Side-chain edits in a nanobody against a Clostridium ImmA/IrrE family metallo-endopeptidase

The binder covers a surface of strands, helices and loops, where aromatic and aliphatic side chains lie among charged ones. That surface belongs to an ImmA/IrrE family metallo-endopeptidase from Clostridium, and the binder is a 117-residue nanobody. Every structure and every effect on binding described here is computed rather than measured.

Target sequence: MNNADVYNNIEDFKKRMKKEFVNINVENGIEIIKALRSKDNILVLEFPNKIGISGITQIKKDRNKDYICIYVNTNEPIGRRNFSFLHEIYHVFYEKSNRGYSLKRYFKTDDIEKRAEIFASNILIPRDKLLIELKRHGCKKGKAITMDKIFKLQIKFKASFQAIACSIESLNKDSRYNERYQKYIPNIEANIRRYYQKWDDLEEKTLFDNKNNNLNSIKPEYIFPEKFKEDIYKNFKCGRISKNDILSIYDFFGEELK

Starting binder: QLQLVESGGGLVQAGGSMRLSCAASGFIENFYLGWHRQAPGKQRELVAKILVVVTLVDDSVKGRFTISRDNTKNTVYLQMNSLKVEDTAVYYCAALDLVSRYLSLYWGQGTQVTVSS

Computed backbone of the complex, before any changes:
Amino acid sequence: MNNADVYNNIEDFKKRMKKEFVNINVENGIEIIKALRSKDNILVLEFPNKIGISGITQIKKDRNKDYICIYVNTNEPIGRRNFSFLHEIYHVFYEKSNRGYSLKRYFKTDDIEKRAEIFASNILIPRDKLLIELKRHGCKKGKAITMDKIFKLQIKFKASFQAIACSIESLNKDSRYNERYQKYIPNIEANIRRYYQKWDDLEEKTLFDNKNNNLNSIKPEYIFPEKFKEDIYKNFKCGRISKNDILSIYDFFGEELK
Amino acid sequence: QLQLVESGGGLVQAGGSMRLSCAASGFIENFYLGWHRQAPGKQRELVAKILVVVTLVDDSVKGRFTISRDNTKNTVYLQMNSLKVEDTAVYYCAALDLVSRYLSLYWGQGTQVTVSS
Repeated sequence: MNNADVYNNIEDFKKRMKKEFVNINVENGIEIIKALRSKDNILVLEFPNKIGISGITQIKKDRNKDYICIYVNTNEPIGRRNFSFLHEIYHVFYEKSNRGYSLKRYFKTDDIEKRAEIFASNILIPRDKLLIELKRHGCKKGKAITMDKIFKLQIKFKASFQAIACSIESLNKDSRYNERYQKYIPNIEANIRRYYQKWDDLEEKTLFDNKNNNLNSIKPEYIFPEKFKEDIYKNFKCGRISKNDILSIYDFFGEELK
Repeated sequence: QLQLVESGGGLVQAGGSMRLSCAASGFIENFYLGWHRQAPGKQRELVAKILVVVTLVDDSVKGRFTISRDNTKNTVYLQMNSLKVEDTAVYYCAALDLVSRYLSLYWGQGTQVTVSS
């Protein structure tokens, strides 16, 4: 599979979402994420690590139904969590990760991870919607995009600084857009050099953190999934687990039983 | 049913090291694995946990204890260094099956670790 094949996978994925979810807007990445997180066979775990792993996908295949566990690192900007989730969804539907986990910075020769990034970016930040927003904010060819406009785009798409910057660069290289639309695509090349060379430093130092845009904030937290509470309750009621088992499961996740 | 058997416990002097092993009767790669301990008169507490390669240890043992796993041997390890008398406890291996929806939690029978001054 080459990188161009990922665009076929994006279209196939949108068709799958329309078939499975009534009236879903597949051009809204956040709506897709909410729909997937509501599935009874997908468990999402969110807690921090400091070793640079952004996500993990585990699948238990069954004759009738696959059971899926997705891990998302909360020691990364809040806006990156949506991207990391969609990145792992690519591994669920299309290609297993080579390592069994996804790094914040993958090896350049890892084409599967590159395709997963293209997939996540296009679902979270659809190119047509990105163009509309660039127009709305008065972005112009030949001018560098300002940080204020990047922050507004982050809020619109619920994405990290890096995801927005990479999507604008990728849009510049997308042959599907004609000359008419190019006038709204800002010059990102100089900004990309500055930001890519230093973006890990920028995120670590929280230089973009402000009260109006918490998506660049790092908030290492344990998020206990609501569906997980429902599953624990059902298993307790039917006698599969004891009250002491509940306490031990909560302890596994650093959560105190209330 | 997954069975877990701990080994490697015993008596050790303070400042010493010890490695606990937990052998599983089946494949563990899809499990959230951990080590818990229970000191006399205290509640069982999580000491360390591992999801694939993501690890976390309790603050009381940070820098001293390391959890690891070998999926080919279906074994999880706890390396304990710079042991203190307060580390004296029964140590339990635990495995939580996250992908079955039944949240099956399996425990070993425990291994005693005694740290003498």

Numbering runs sequentially along each chain, without an antibody scheme. Edited residues are the binder's, and the partners they touch are the target's. Each trial is compared with the current lead, initially the starting binder.

1. In CDR2, Val53 rests against target Ile53 and Tyr101. Is the p.Val53Trp variant better, worse or tied? Worse, by prediction. Tryptophan keeps Tyr101 but trades Ile53 for Gly100, and the neighbouring binder Val54 loses target Asn49. The large ring may disturb the seating of the loop.

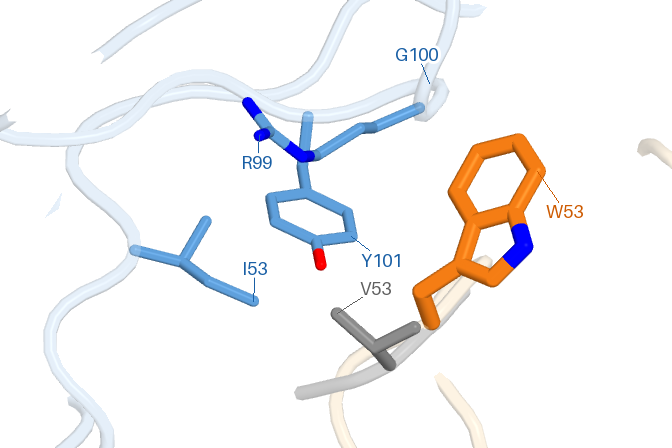
The p.Val53Trp edit, with the old side chain gray, the new one orange, and target Ile53, Gly100 and Tyr101 blue. These views use one predicted model apiece and draw its polar contacts as dashes; some don't hold up in repeat predictions, and the text doesn't count them.

2. Lys49 in CDR2 hydrogen-bonds to the target Phe252 backbone, while Tyr102 in CDR3 touches Arg240 and bonds through its backbone to Asn235. Do p.Lys49Arg and p.Tyr102Leu damage binding? They don't; predicted binding is about level, and the current lead stays. Arg49 also reaches Phe253, and Leu102 keeps the tyrosine's partners, so each seems to do its predecessor's job.

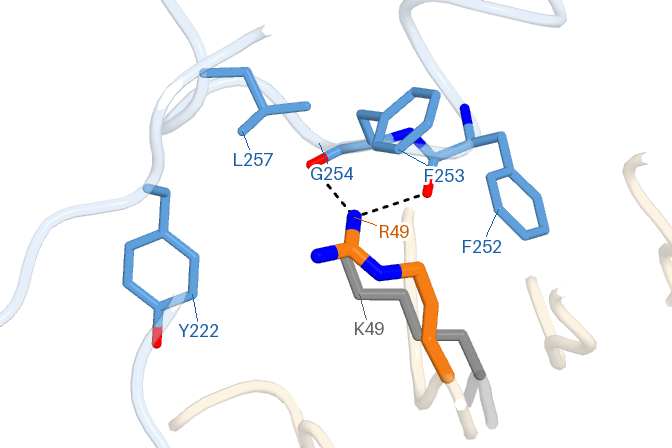
The p.Lys49Arg edit beside target Phe252, Phe253 and Gly254.

3. Val54 in CDR2 lies against target Asn49 and Ile53. Would you keep p.Val54Ile or drop it? Keep it; predicted binding improves, and this becomes the current lead. Isoleucine retains those partners and adds Ile56 and Tyr71. Its extra carbon probably fills spare room, outweighing the loss of binder Arg101's bonds to target Asp231 and Asn235.

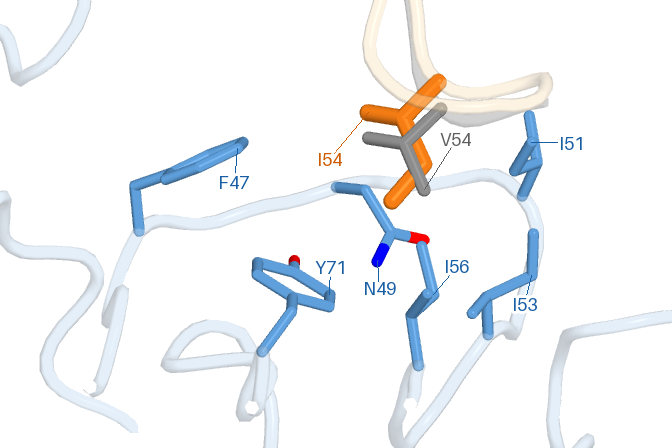
The p.Val54Ile edit among target Asn49, Ile53, Ile56 and Tyr71.

4. Val52 in CDR2 touches target Ile56, and Val99 in CDR3 lies across Gln58, Ile59, Lys60, Tyr67 and Ile68. Are p.Val52Glu and p.Val99Arg neutral together? No, they are predicted to be detrimental. Glu52 adds a hydrogen bond to Gln58, but Arg99 keeps only Tyr67 and the similarly charged Lys60. Repulsion and lost packing are plausible causes, though neither edit is tested alone.

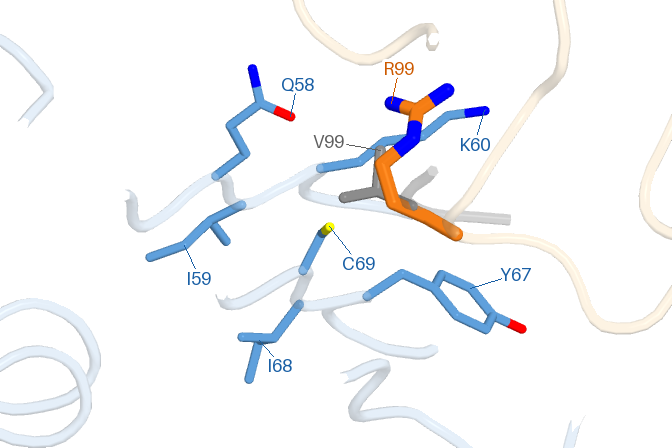
The p.Val99Arg edit with target Gln58, Lys60 and Tyr67.

5. Tyr32 in CDR1 leans on target Phe252 and hydrogen-bonds to its backbone. Does p.Tyr32Asn rate as better, worse or a tie? A tie in the prediction, so tyrosine stays. Asparagine still touches Phe252 and bonds to Tyr71 instead, while binder Ile54 loses target Asn49 and Tyr71. Gains and losses may roughly cancel.

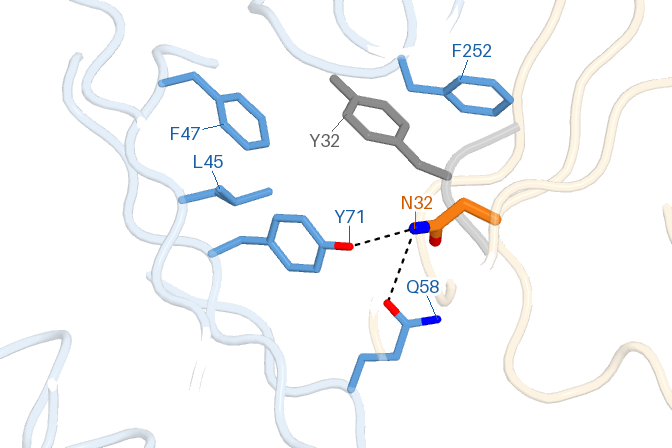
The p.Tyr32Asn edit near target Tyr71 and Phe252.

6. In CDR3, Arg101 now touches target Tyr67, and Tyr102 touches Asn235. Do p.Arg101Tyr and p.Tyr102Arg harm binding? They don't; modelled binding improves, and both enter the current lead. Tyr101 meets Arg240, while Arg102 lies against Leu43, forms a salt bridge with Asp231 and hydrogen-bonds to Asp40 and Asn235. The swap probably helps by returning an arginine to this acidic site.

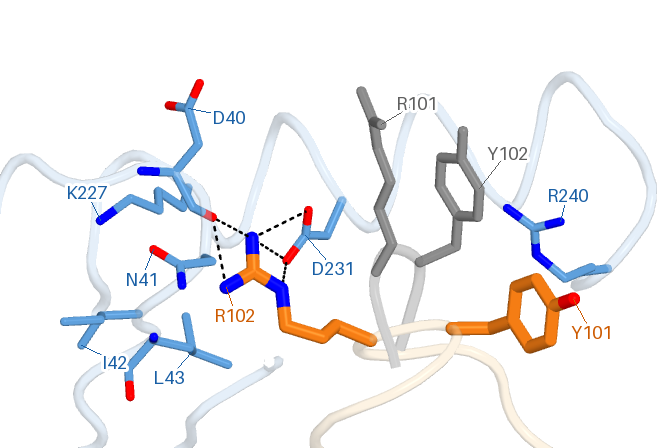
The p.Arg101Tyr and p.Tyr102Arg edits with target Asp40, Leu43, Asp231 and Arg240.

7. Asp58 in CDR2 has no consistent partner, whereas Leu96 in CDR3 nestles against target Ile249, Phe252 and Phe253. Would you keep or drop p.Asp58Glu with p.Leu96Arg? Drop them; predicted binding suffers greatly. The variant cannot be placed reliably on the target, so its contacts are unknown. Forcing a charge into a hydrophobic patch is the likelier cause, although the edits are not separated.

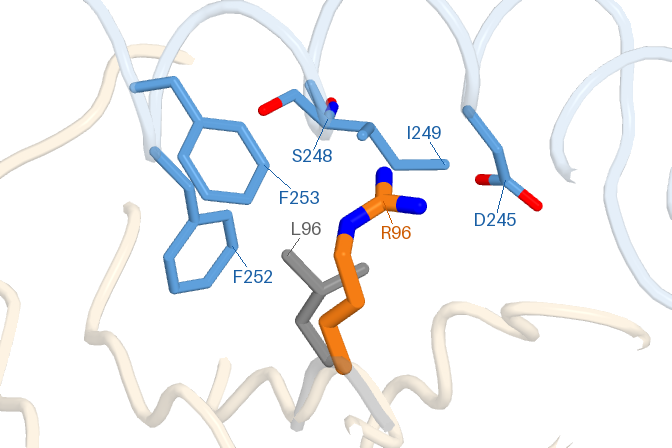
The p.Leu96Arg edit, laid onto the earlier design's pose, with target Ile249, Phe252 and Phe253.

8. Leu51 in CDR2 contacts target Phe47, Ile56 and Tyr71, and Leu103 in CDR3 sits among Phe228, Asp231, Ile232 and Phe253. Is p.Leu51Met with p.Leu103Val a neutral change? No, it is computed to be highly detrimental. Met51 keeps Phe47 but exchanges the others for Phe253, and Val103 loses Asp231 and Phe253. Valine may be too short for its site, though methionine could share the blame.

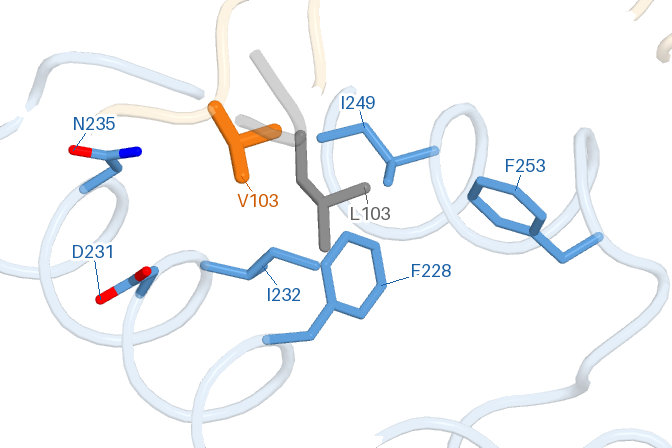
The p.Leu103Val edit among target Phe228, Asp231, Ile232 and Phe253.

9. In CDR3, Leu98 touches target Cys69, and Arg102 holds the site around Asp40 and Asp231. Is p.Leu98Phe with p.Arg102His better, worse or tied? Worse, as modelled. Phe98 adds Leu45 and Phe253, but His102 only grazes Asn235. Shorter and mostly uncharged, histidine probably cannot replace the salt bridge, which could mask any benefit from the phenylalanine.

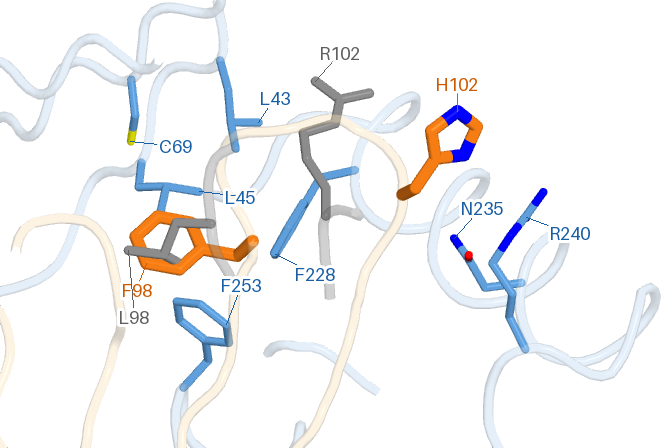
The p.Leu98Phe and p.Arg102His edits, with the old binder laid onto the new pose, near target Leu45, Cys69, Asn235 and Phe253.

10. Leu103 still fills the space between target Phe228, Asp231, Ile232 and Phe253. Does p.Leu103Thr damage binding? It does; predicted binding falls sharply. Threonine retains only the backbone hydrogen bond to Asn235. This lone edit suggests that the site needs a sizeable nonpolar side chain, which also fits the valine result in trial 8.

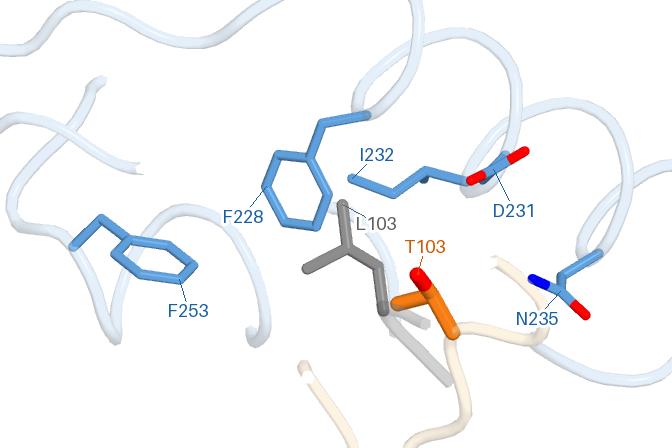
The p.Leu103Thr edit with target Phe228, Ile232 and Asn235.

11. In CDR3, Leu98 meets target Cys69, and Tyr101 rests on Arg240. Would you keep p.Leu98Phe with p.Tyr101Arg, or drop them? Keep them; computed binding improves, and both join the current lead. Phe98 again adds Leu45 and Phe253. Arg101 takes over the Asp40, Asp231 and Asn235 site, while binder Arg102 turns to target Asp62. Fuller packing with the acidic site still occupied may explain the contrast with trial 9, but neither edit earns the credit alone.

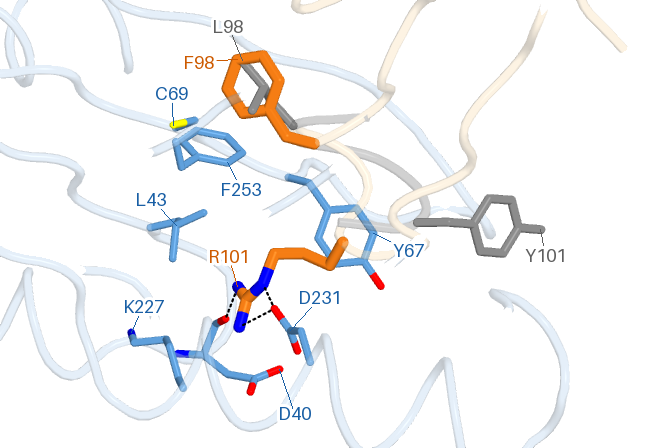
The p.Leu98Phe and p.Tyr101Arg edits with target Asp40, Cys69, Asp231 and Phe253.

12. Lys49 in CDR2 lies along target Phe252 and hydrogen-bonds to the backbone of Asp251 and Phe252. Is p.Lys49Leu neutral for binding? No, it is predicted to be very harmful. Leucine still touches Phe252, but its side chain cannot donate hydrogen bonds. The carbonyls at this helix end appear to favor a positively charged donor, consistent with the tolerated arginine in trial 2.

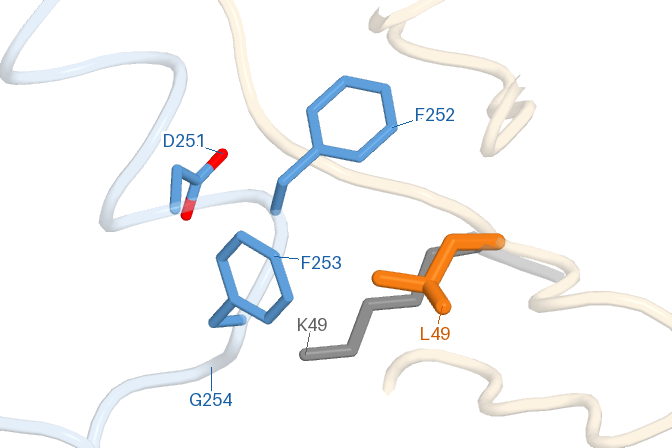
The p.Lys49Leu edit beside target Asp251 and Phe252.

13. In CDR3, Asp97 forms a salt bridge with target Lys60, and Phe98 contacts Leu45, Cys69 and Phe253. Do p.Asp97Tyr and p.Phe98Leu come out better, worse or tied? Far worse, by prediction. Tyr97 merely brushes Asp62, while Leu98 settles against Leu43, Phe228 and Phe253. Since earlier leads carry Leu98, suspicion falls mainly on replacing the small acid with a bulky ring, though that edit is not isolated.

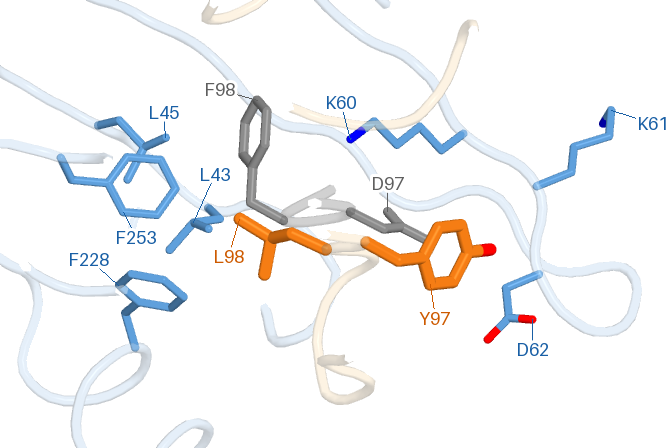
The p.Asp97Tyr and p.Phe98Leu edits near target Leu45, Lys60, Asp62 and Phe253.

14. Leu96 in CDR3 fits against target Ile249, Phe252 and Phe253. Does p.Leu96Tyr hurt binding? It does; modelled binding suffers badly. Tyrosine gains Ser248 but loses Phe253, and binder Tyr32, His36 and Lys49 each lose a contact with target Asp251 or Phe252. The ring seems too large, so with trial 7 this points to a snug, nonpolar site.

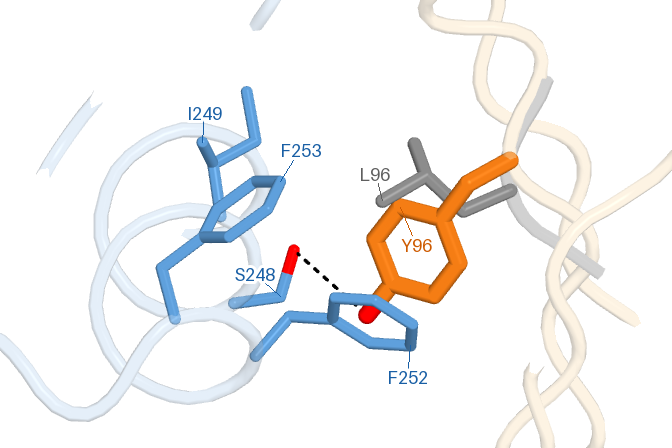
The p.Leu96Tyr edit against target Ser248, Ile249, Phe252 and Phe253.

15. Gly34 in CDR1 scarcely reaches target Phe252, and Arg102 in CDR3 pairs with Asp62, close to Arg63 and Arg240. Should p.Gly34Tyr with p.Arg102Leu be kept or dropped? Dropped; predicted binding is much poorer. Tyr34 presses on Phe252, which loses its contact with binder His36, and Leu102 makes only a backbone bond to Asn235. Leu102 is tolerated in trial 2, so crowding at position 34 is plausible, but the lost salt bridge may also matter.

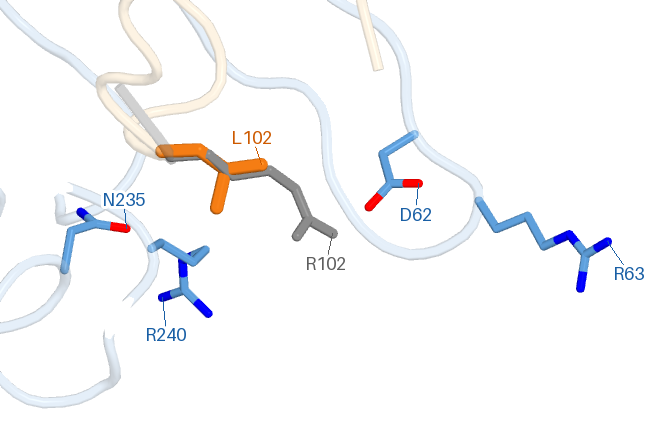
The p.Arg102Leu edit with target Asp62, Arg63, Asn235 and Arg240.

16. Tyr32 in CDR1 touches target Phe252 and Phe253 and bonds to the Phe252 backbone, while Val52 in CDR2 meets Ile56. Are p.Tyr32Ile and p.Val52Leu neutral together? No, the computed penalty is large. Ile32 keeps the packing without the hydrogen bond, Leu52 adds Tyr101, and binder Lys49 and Phe98 lose target Asp251 and Phe253, respectively. Given the asparagine tie, position 32 may need a hydrogen-bonding group, but the contacts do not settle which edit is responsible.

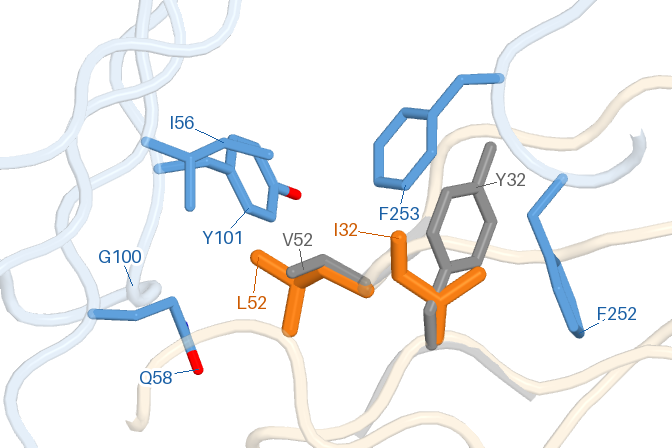
The p.Tyr32Ile and p.Val52Leu edits with target Ile56, Tyr101, Phe252 and Phe253.

The best design of the series comes from trial 11 and is predicted to bind far better than the start. It carries p.Val54Ile, p.Leu98Phe and p.Tyr102Arg, with position 101 back at its original arginine.

Final binder: QLQLVESGGGLVQAGGSMRLSCAASGFIENFYLGWHRQAPGKQRELVAKILVVITLVDDSVKGRFTISRDNTKNTVYLQMNSLKVEDTAVYYCAALDFVSRRLSLYWGQGTQVTVSS

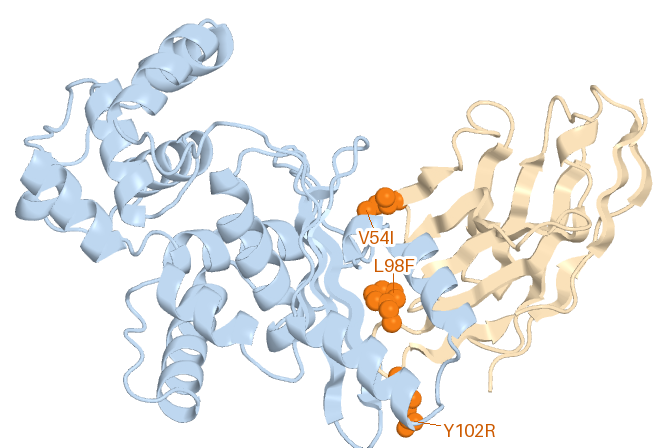
The whole final complex, with the target pale blue, the binder pale orange and the side chains that differ from the start as orange spheres.

Against this target, the predictions favor closely fitted hydrophobic side chains in CDR3: Leu96 against target Ile249, Phe252 and Phe253, and Leu103 against Phe228 and Ile232. Isoleucine outperforms valine at binder position 54. The best design also places Phe98 by target Leu45 and Cys69, although that residue is tested only alongside other edits.

Around this core, they favor matched polar groups: an arginine from binder position 101 or 102 reaching target Asp40 and Asp231, and a positively charged donor at position 49 for the backbone around target Phe252. With less certainty, they favor binder Asp97 opposite target Lys60 and a hydrogen-bonding side chain at position 32.

Single edits argue against tryptophan at binder position 53, leucine at 49, tyrosine at 96 and threonine at 103. Paired edits also caution against positive charge at 96 or 99, bulk at 34 and a shorter side chain at 103.